# Minibinder substitutions against a Moraxella tyrosine-protein phosphatase

The target is a tyrosine-protein phosphatase from *Moraxella*.

Target sequence: MKFFISLPLVLCLSACMTAQPITPRPSHWAAPLKADANFYQVDTHLYRSEQPIADDVPAIHAHAIKTIINLRQGQDDNPALFGDDMTLIKEPLATWRVRPSDIARVLYAIEKHQKTGAVLVHCRHGADRTGIIIAMYRIIYQGVSIDDARAEMKHGDYGYHIIWKNLDNLLNDAHIAQVKGELNRLKTINPI

Starting binder sequence: QRKSRLRLLEDILEDAEYMLREYEKRYKSSSKGKGIVLAIIEILKPIIAILKALIKEEEAEEQ

The predicted pose of the binder on its target:
Amino acid sequence: MKFFISLPLVLCLSACMTAQPITPRPSHWAAPLKADANFYQVDTHLYRSEQPIADDVPAIHAHAIKTIINLRQGQDDNPALFGDDMTLIKEPLATWRVRPSDIARVLYAIEKHQKTGAVLVHCRHGADRTGIIIAMYRIIYQGVSIDDARAEMKHGDYGYHIIWKNLDNLLNDAHIAQVKGELNRLKTINPI
Amino acid sequence: QRKSRLRLLEDILEDAEYMLREYEKRYKSSSKGKGIVLAIIEILKPIIAILKALIKEEEAEEQ
């Protein structure tokens, strides 16, 4: 009789834990707008969510969002949902191997499109891939400390999965310098 | 925990399906290394099937 080993599956089950939310919620963390969409306001010009469905469209329009950046790999936003004046952008991220150059590419797209209105960034669930992008945005554009940006990503009630140590480990001085360097390179090639 | 586990499995599946598509493109376009690329494709297929089965089980539990 052969004994099939399912140890990797058991470890995956224990690794799906999320960090507990911090209470009270810091007032500068993204403000909740629509819980069933994981929809939050990050600042005047930036929003985060899970992938929008038809039910979410009125809330997206109510906040004057003009650009949607989709971090998913192969599941496009449906243009029929949003109207002719919504800009739909794809910047795919693989959750297990997000690199500083990937982050820089997304930040460049955010900064470029914030010139013409508010931007929404999403992945499938609005937690992990979206989380590392918003954390880097906080650090690079708003001067938020590494520890506070990490805390918002992990404890902000977005559903961040603690197994993604690779994402957590990107939040250090060396990787941030790499993101800034790549972002400067992108701006040199194609000025905003 | 179960909704969180479903969401984790869905992200892992998305990454795996994208990887399969990229290796399938490489297999069609490459004149060298086809044996290694094919082996990776044939490993990814059963992993994806297992992920889909686990997701189906999680969805039934949450319904």

All structures and binding effects here are model predictions, and experiments might show otherwise.

## Round 1: Glu10→Leu and Asp15→Tyr

Together, Glu10→Leu and Asp15→Tyr are predicted to diminish binding greatly and are discarded. In the starting binder's first helix, Glu10 forms a salt bridge with target Arg124 and a hydrogen bond with His125. Asp15 hydrogen-bonds to target Gln73 and the Thr95 backbone. The variant has no reliable pose, and either lost carboxylate could be responsible.

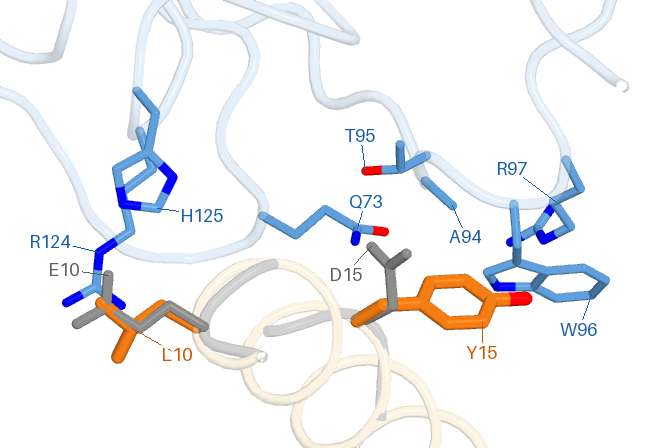
Glu10→Leu and Asp15→Tyr overlaid on the earlier pose near target Gln73, Trp96, Arg124 and His125, with old side chains gray, new ones orange and target residues blue. Here and below, any dashes link polar atoms that lie close in one sampled model; a bond that most other predictions lack is treated as absent in the text.

## Round 2: Glu14→Thr

Glu14→Thr ranks far worse than the starting design, which stays. Binder Glu14 makes salt bridges with target Arg72 and Arg129 and hydrogen-bonds to the Gln73 backbone. Short, neutral threonine probably cannot replace these interactions, and the model finds no dependable placement for the binder.

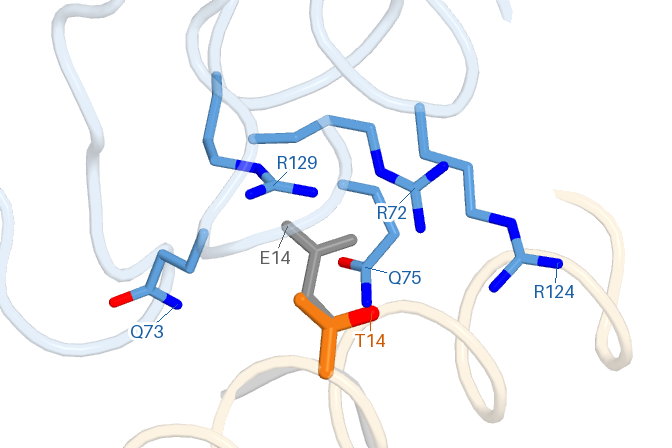
Glu14→Thr overlaid on the earlier pose, with target Arg72, Gln73 and Arg129.

## Round 3: Arg7→Tyr and Leu8→Thr

With Arg7→Tyr and Leu8→Thr, predicted binding is much weaker, so neither is kept. Binder Arg7 rests against target His125, while Leu8 nestles among target Cys16, His161, Ile163 and Trp164. The new pose is uncertain. A smaller, more polar threonine may fill that largely hydrophobic patch poorly, though the tyrosine could also contribute.

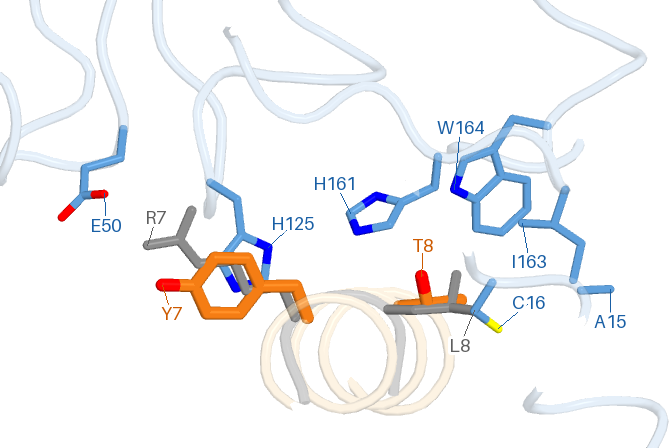
Arg7→Tyr and Leu8→Thr, with target Cys16, His125, His161, Ile163 and Trp164.

## Round 4: Arg7→His and Ile12→Met

Arg7→His with Ile12→Met is predicted to boost binding, and this variant becomes the best design so far. The partners are unchanged: binder residue 7 touches target His125, and residue 12 touches target Trp164. Histidine may place less positive charge near an arginine-rich surface, and flexible methionine may fit the indole ring better, but neither substitution is tested alone.

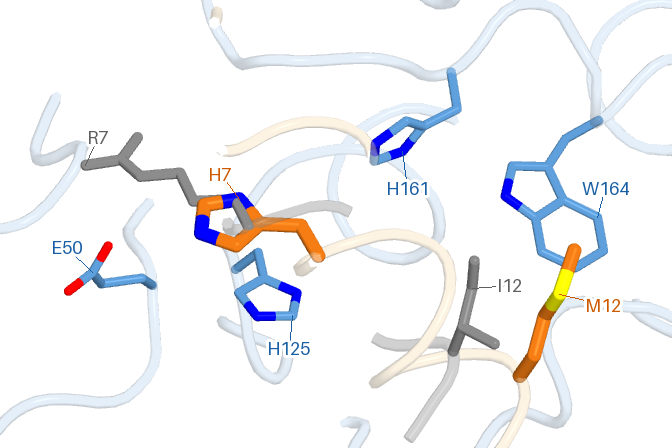
Arg7→His and Ile12→Met, with target His125, His161 and Trp164.

## Round 5: Leu8→Glu and Glu14→Asp

The variant carrying Leu8→Glu and Glu14→Asp is far less likely to bind, by the model, and is dropped. No trustworthy pose emerges. Glu8 brings a charge where leucine lay against target Ile163 and Trp164. Asp14 keeps its charge but has less reach toward target Arg72 and Arg129. Either could account for the loss.

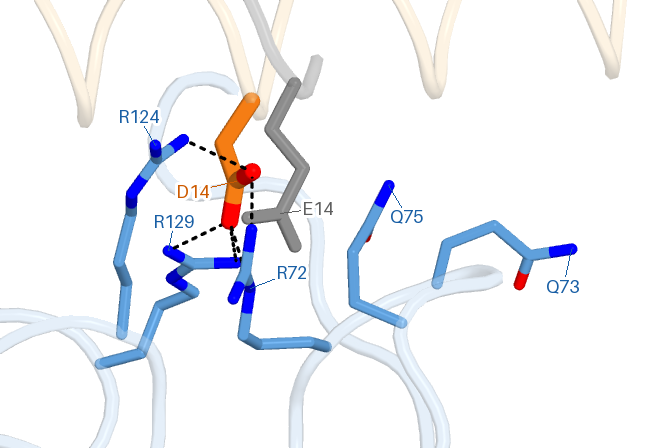
Glu14→Asp, with target Arg72, Gln73 and Arg129.

## Round 6: Ser4→Gly and Glu57→Asp

Ser4→Gly plus Glu57→Asp ranks worse, leaving the round 4 design in place. Binder Gly4 retains the backbone hydrogen bond to target His161 but loses the one from serine's side chain. In the second helix, Glu57 only grazes target Ile5, and Asp57 makes no lasting contact. The lost hydroxyl or glycine's flexibility may matter, although the pairing leaves this open.

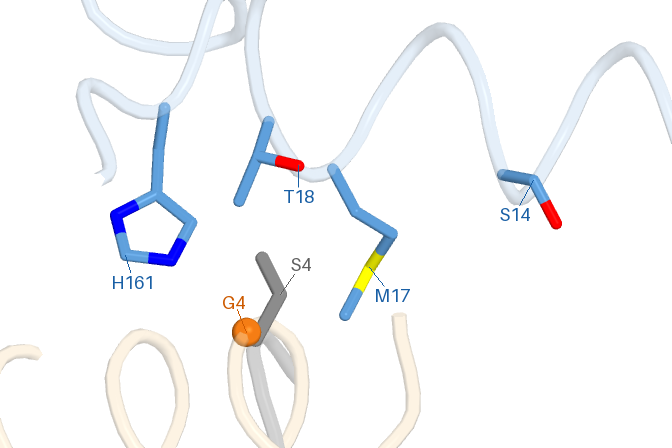
Ser4→Gly, with target Met17, Thr18 and His161.

## Round 7: Glu10→Tyr and Glu57→Ser

Combining Glu10→Tyr with Glu57→Ser is expected to give a much weaker binder, and both are set aside. Binder Tyr10 still leans on target Arg124, but the salt bridge and the contacts with target His125 disappear. His125 also loses a hydrogen bond with binder Asp11, while gaining one with the backbone of binder His7. Ser57 gives up only a marginal contact, so position 10 is the likelier cause.

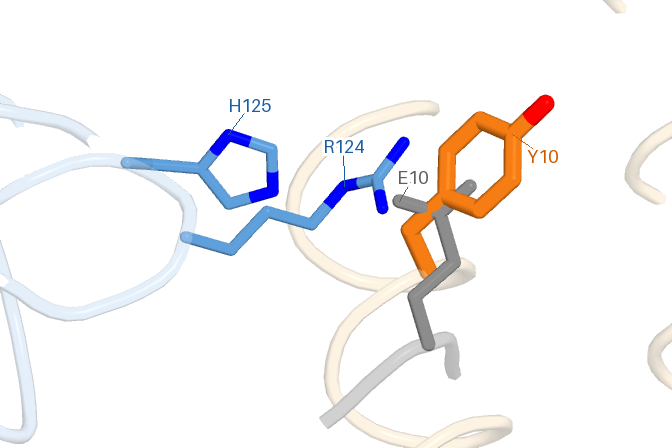
Glu10→Tyr, with target Arg124 and His125.

## Round 8: Tyr18→Gly

Predicted binding is stronger with Tyr18→Gly, which joins His7 and Met12 in the best design so far. Tyr18, in the binder's first helix, lies against target Gln73, whereas glycine hardly reaches it. Meanwhile, binder Glu22 gains a salt bridge with target Arg97. Removing the bulky ring may let the helix settle into a position that allows this pairing.

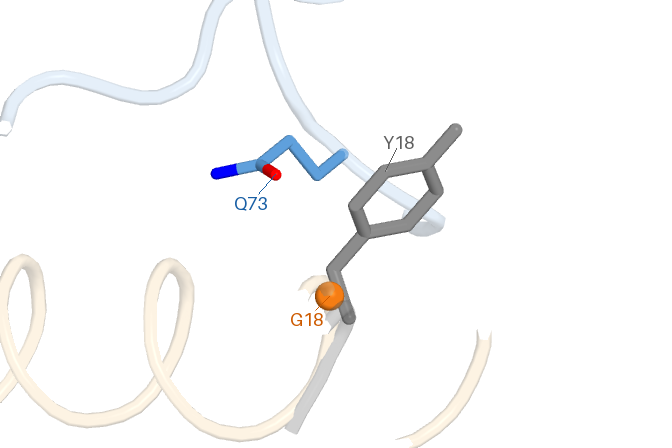
Tyr18→Gly, with target Gln73.

## Round 9: Asp15→Asn

Asp15→Asn is predicted to diminish binding sharply and is not kept. In the best design so far, Asp15 hydrogen-bonds to target Gln73, Thr95 and the backbones of Thr95 and Trp96. Asn15 keeps only the Thr95 backbone bond and its packing with Trp96, and binder Met12 loses target Trp164. This loop probably prefers a carboxylate, whose oxygens can both accept hydrogen bonds.

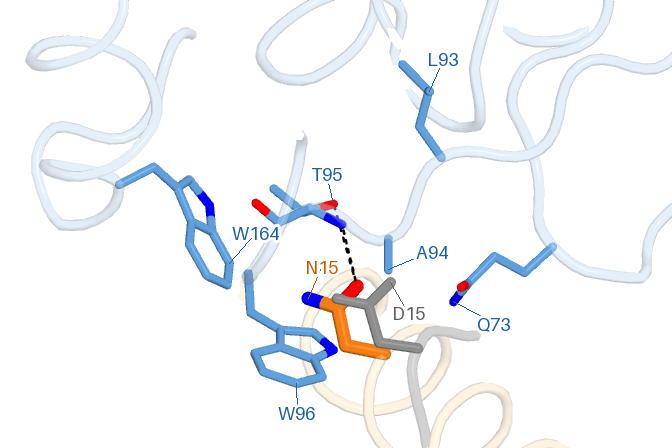
Asp15→Asn, with target Gln73, Thr95, Trp96 and Trp164.

## Round 10: Tyr23→Ser

Tyr23→Ser leaves predicted binding about the same, so the round 8 design stands. Neither residue makes a persistent target contact from this spot in the binder's first helix, which probably explains the tolerance.

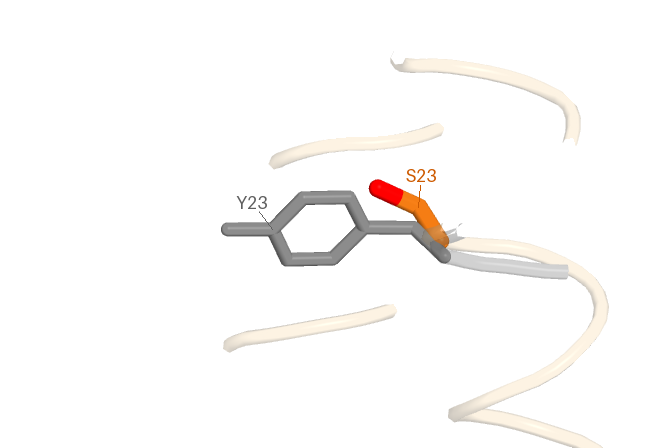
Tyr23→Ser, with no target residue close enough to be drawn.

## Round 11: Asp15→Gly

Asp15→Gly ranks worse and is discarded. Binder Gly15 only brushes target Gln73 and Trp96, and aspartate's hydrogen bonds are gone, again suggesting that the carboxylate matters. The contacts do not explain why glycine costs less than asparagine.

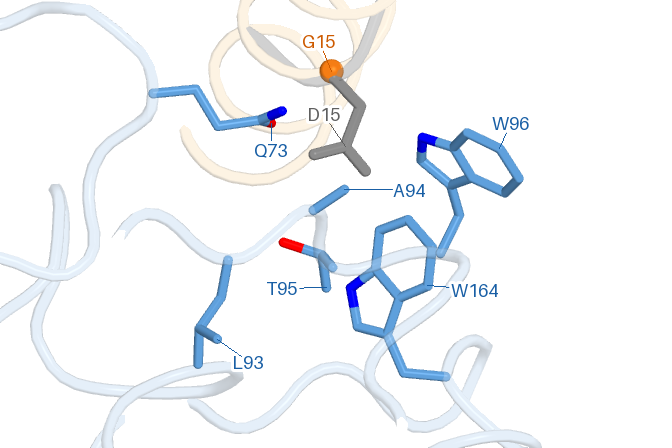
Asp15→Gly, with target Gln73, Thr95 and Trp96.

## Round 12: Ser4→Tyr

Ser4→Tyr ranks about level with the best design so far and is not adopted. Binder Tyr4 keeps the backbone hydrogen bond to target His161 but loses serine's side-chain bonds to His161 and the Cys16 backbone. Instead, it lies against His161 and bonds to the target Ile162 backbone, while the backbone of binder Leu8 gains a bond to His161. These gains and losses appear to cancel.

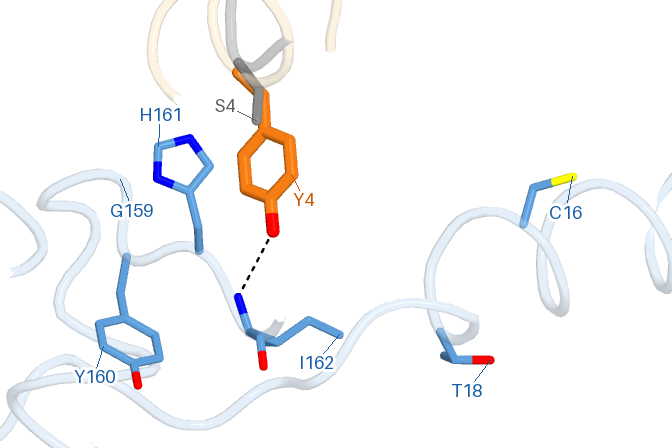
Ser4→Tyr, with target Cys16, His161 and Ile162.

## Round 13: Glu14→Lys

By the model, Glu14→Lys makes the design far less likely to bind, and glutamate stays. Lysine puts a positive charge where binder Glu14 paired with target Arg72 and Arg129. No convincing pose results, probably because those salt bridges are lost, with repulsion perhaps adding to the cost.

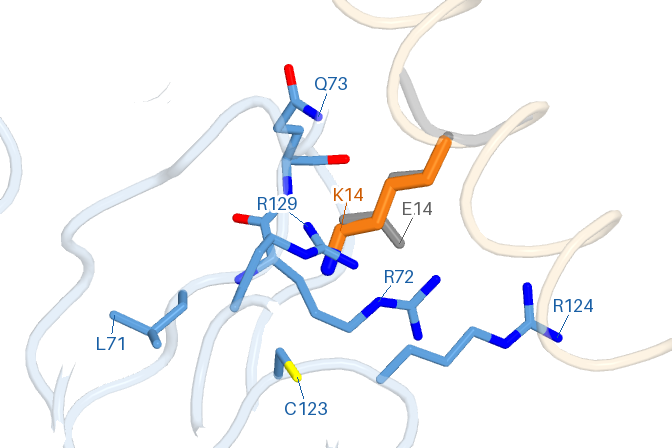
Glu14→Lys overlaid on the earlier pose, with target Arg72, Gln73 and Arg129.

## Round 14: Asp15→Asn and Val37→Thr

Predicted binding is much weaker with Asp15→Asn and Val37→Thr, and neither is carried forward. Here binder Asn15 holds on to target Gln73 and the Thr95 backbone, but lacks aspartate's hydrogen bonds to the Thr95 side chain and Trp96 backbone. Position 37, in the binder's second helix, has no stable target contact with either residue. Round 9 suggests that asparagine alone is enough to explain the drop.

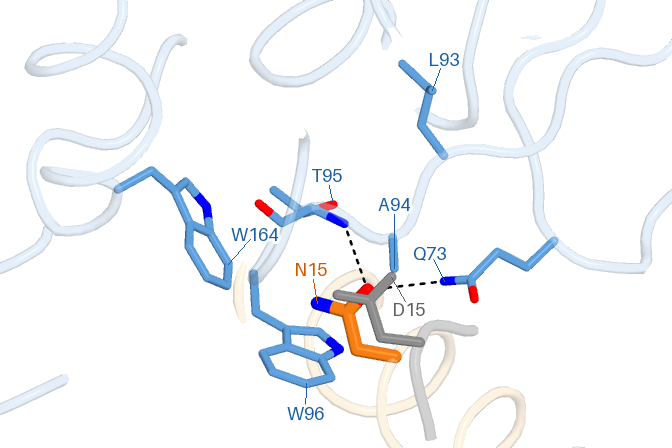
Asp15→Asn, with target Gln73, Ala94, Thr95 and Trp96.

## Round 15: Glu14→Ser

The Glu14→Ser variant is expected to be a far weaker binder and is dropped. The model cannot place it with confidence. Like threonine, serine offers a hydroxyl but neither the charge nor the length that binder Glu14 appears to need to bridge target Arg72 and Arg129.

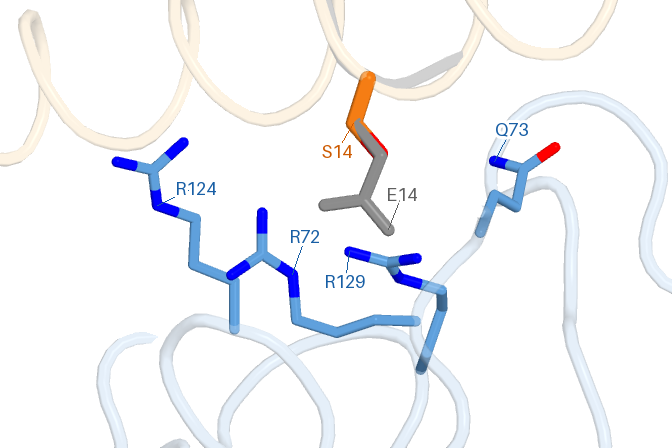
Glu14→Ser overlaid on the earlier pose, with target Arg72, Gln73 and Arg129.

## Round 16: Ser4→Tyr and Asp15→Asn

Ser4→Tyr together with Asp15→Asn ranks far worse, so the best design so far is unchanged. Binder Tyr4 now touches target Thr18 and Gly159 and keeps its backbone bond to His161. As in round 9, Asn15 retains only the target Thr95 backbone and Trp96, and binder Met12 loses target Trp164. Since Ser4→Tyr alone is neutral, the loss most likely comes from asparagine.

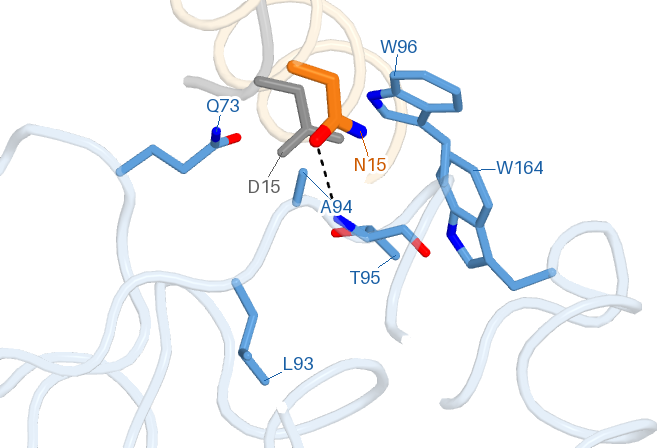
Asp15→Asn, with target Thr95, Trp96 and Trp164.

## The final design

The best design overall comes from round 8 and carries Arg7→His, Ile12→Met and Tyr18→Gly. It ranks far better than the start, and its interface is predicted with confidence.

Final binder sequence: QRKSRLHLLEDMLEDAEGMLREYEKRYKSSSKGKGIVLAIIEILKPIIAILKALIKEEEAEEQ

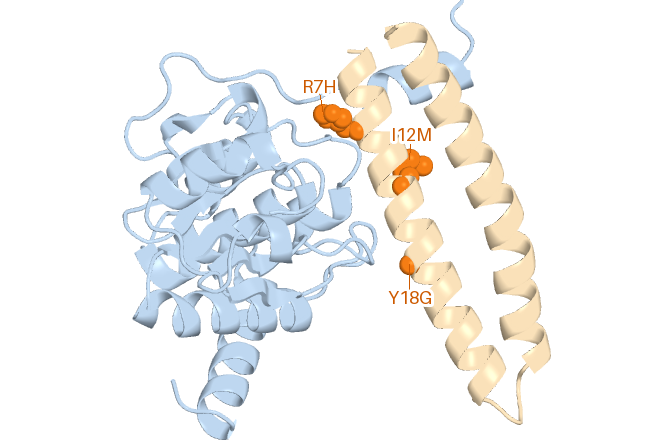
The final complex, with the target pale blue, the binder pale orange and the side chains that differ from the start as orange spheres.

## What the predictions favor against this target

The predictions favor a binder whose first helix presents acidic side chains to the target's loops and arginines. The clearest preferences are Glu14, bridging target Arg72 and Arg129, and Asp15, hydrogen-bonding to target Gln73, Thr95 and Trp96. Glu10, paired with target Arg124 and His125, also seems important, though it is only replaced alongside other residues. Binder Asp11 and Glu22 add modelled salt bridges to target Arg129 and Arg97.

Beside these acids, the modelled interface uses hydrophobic side chains: binder Leu8 against target Ile163 and Trp164, Met12 against Trp164, and Met19 against Trp96. His7 and Met12 are favored as a pair, and glycine is preferred to tyrosine at position 18. Binder position 4, beside target His161, accepts serine or tyrosine, and position 23 tolerates a much smaller residue.

The predictions argue against neutral or positive residues at binder position 14, and against replacing Asp15, even with the similarly shaped asparagine. More tentatively, they disfavor removing the charge at position 10 or placing polar residues at position 8.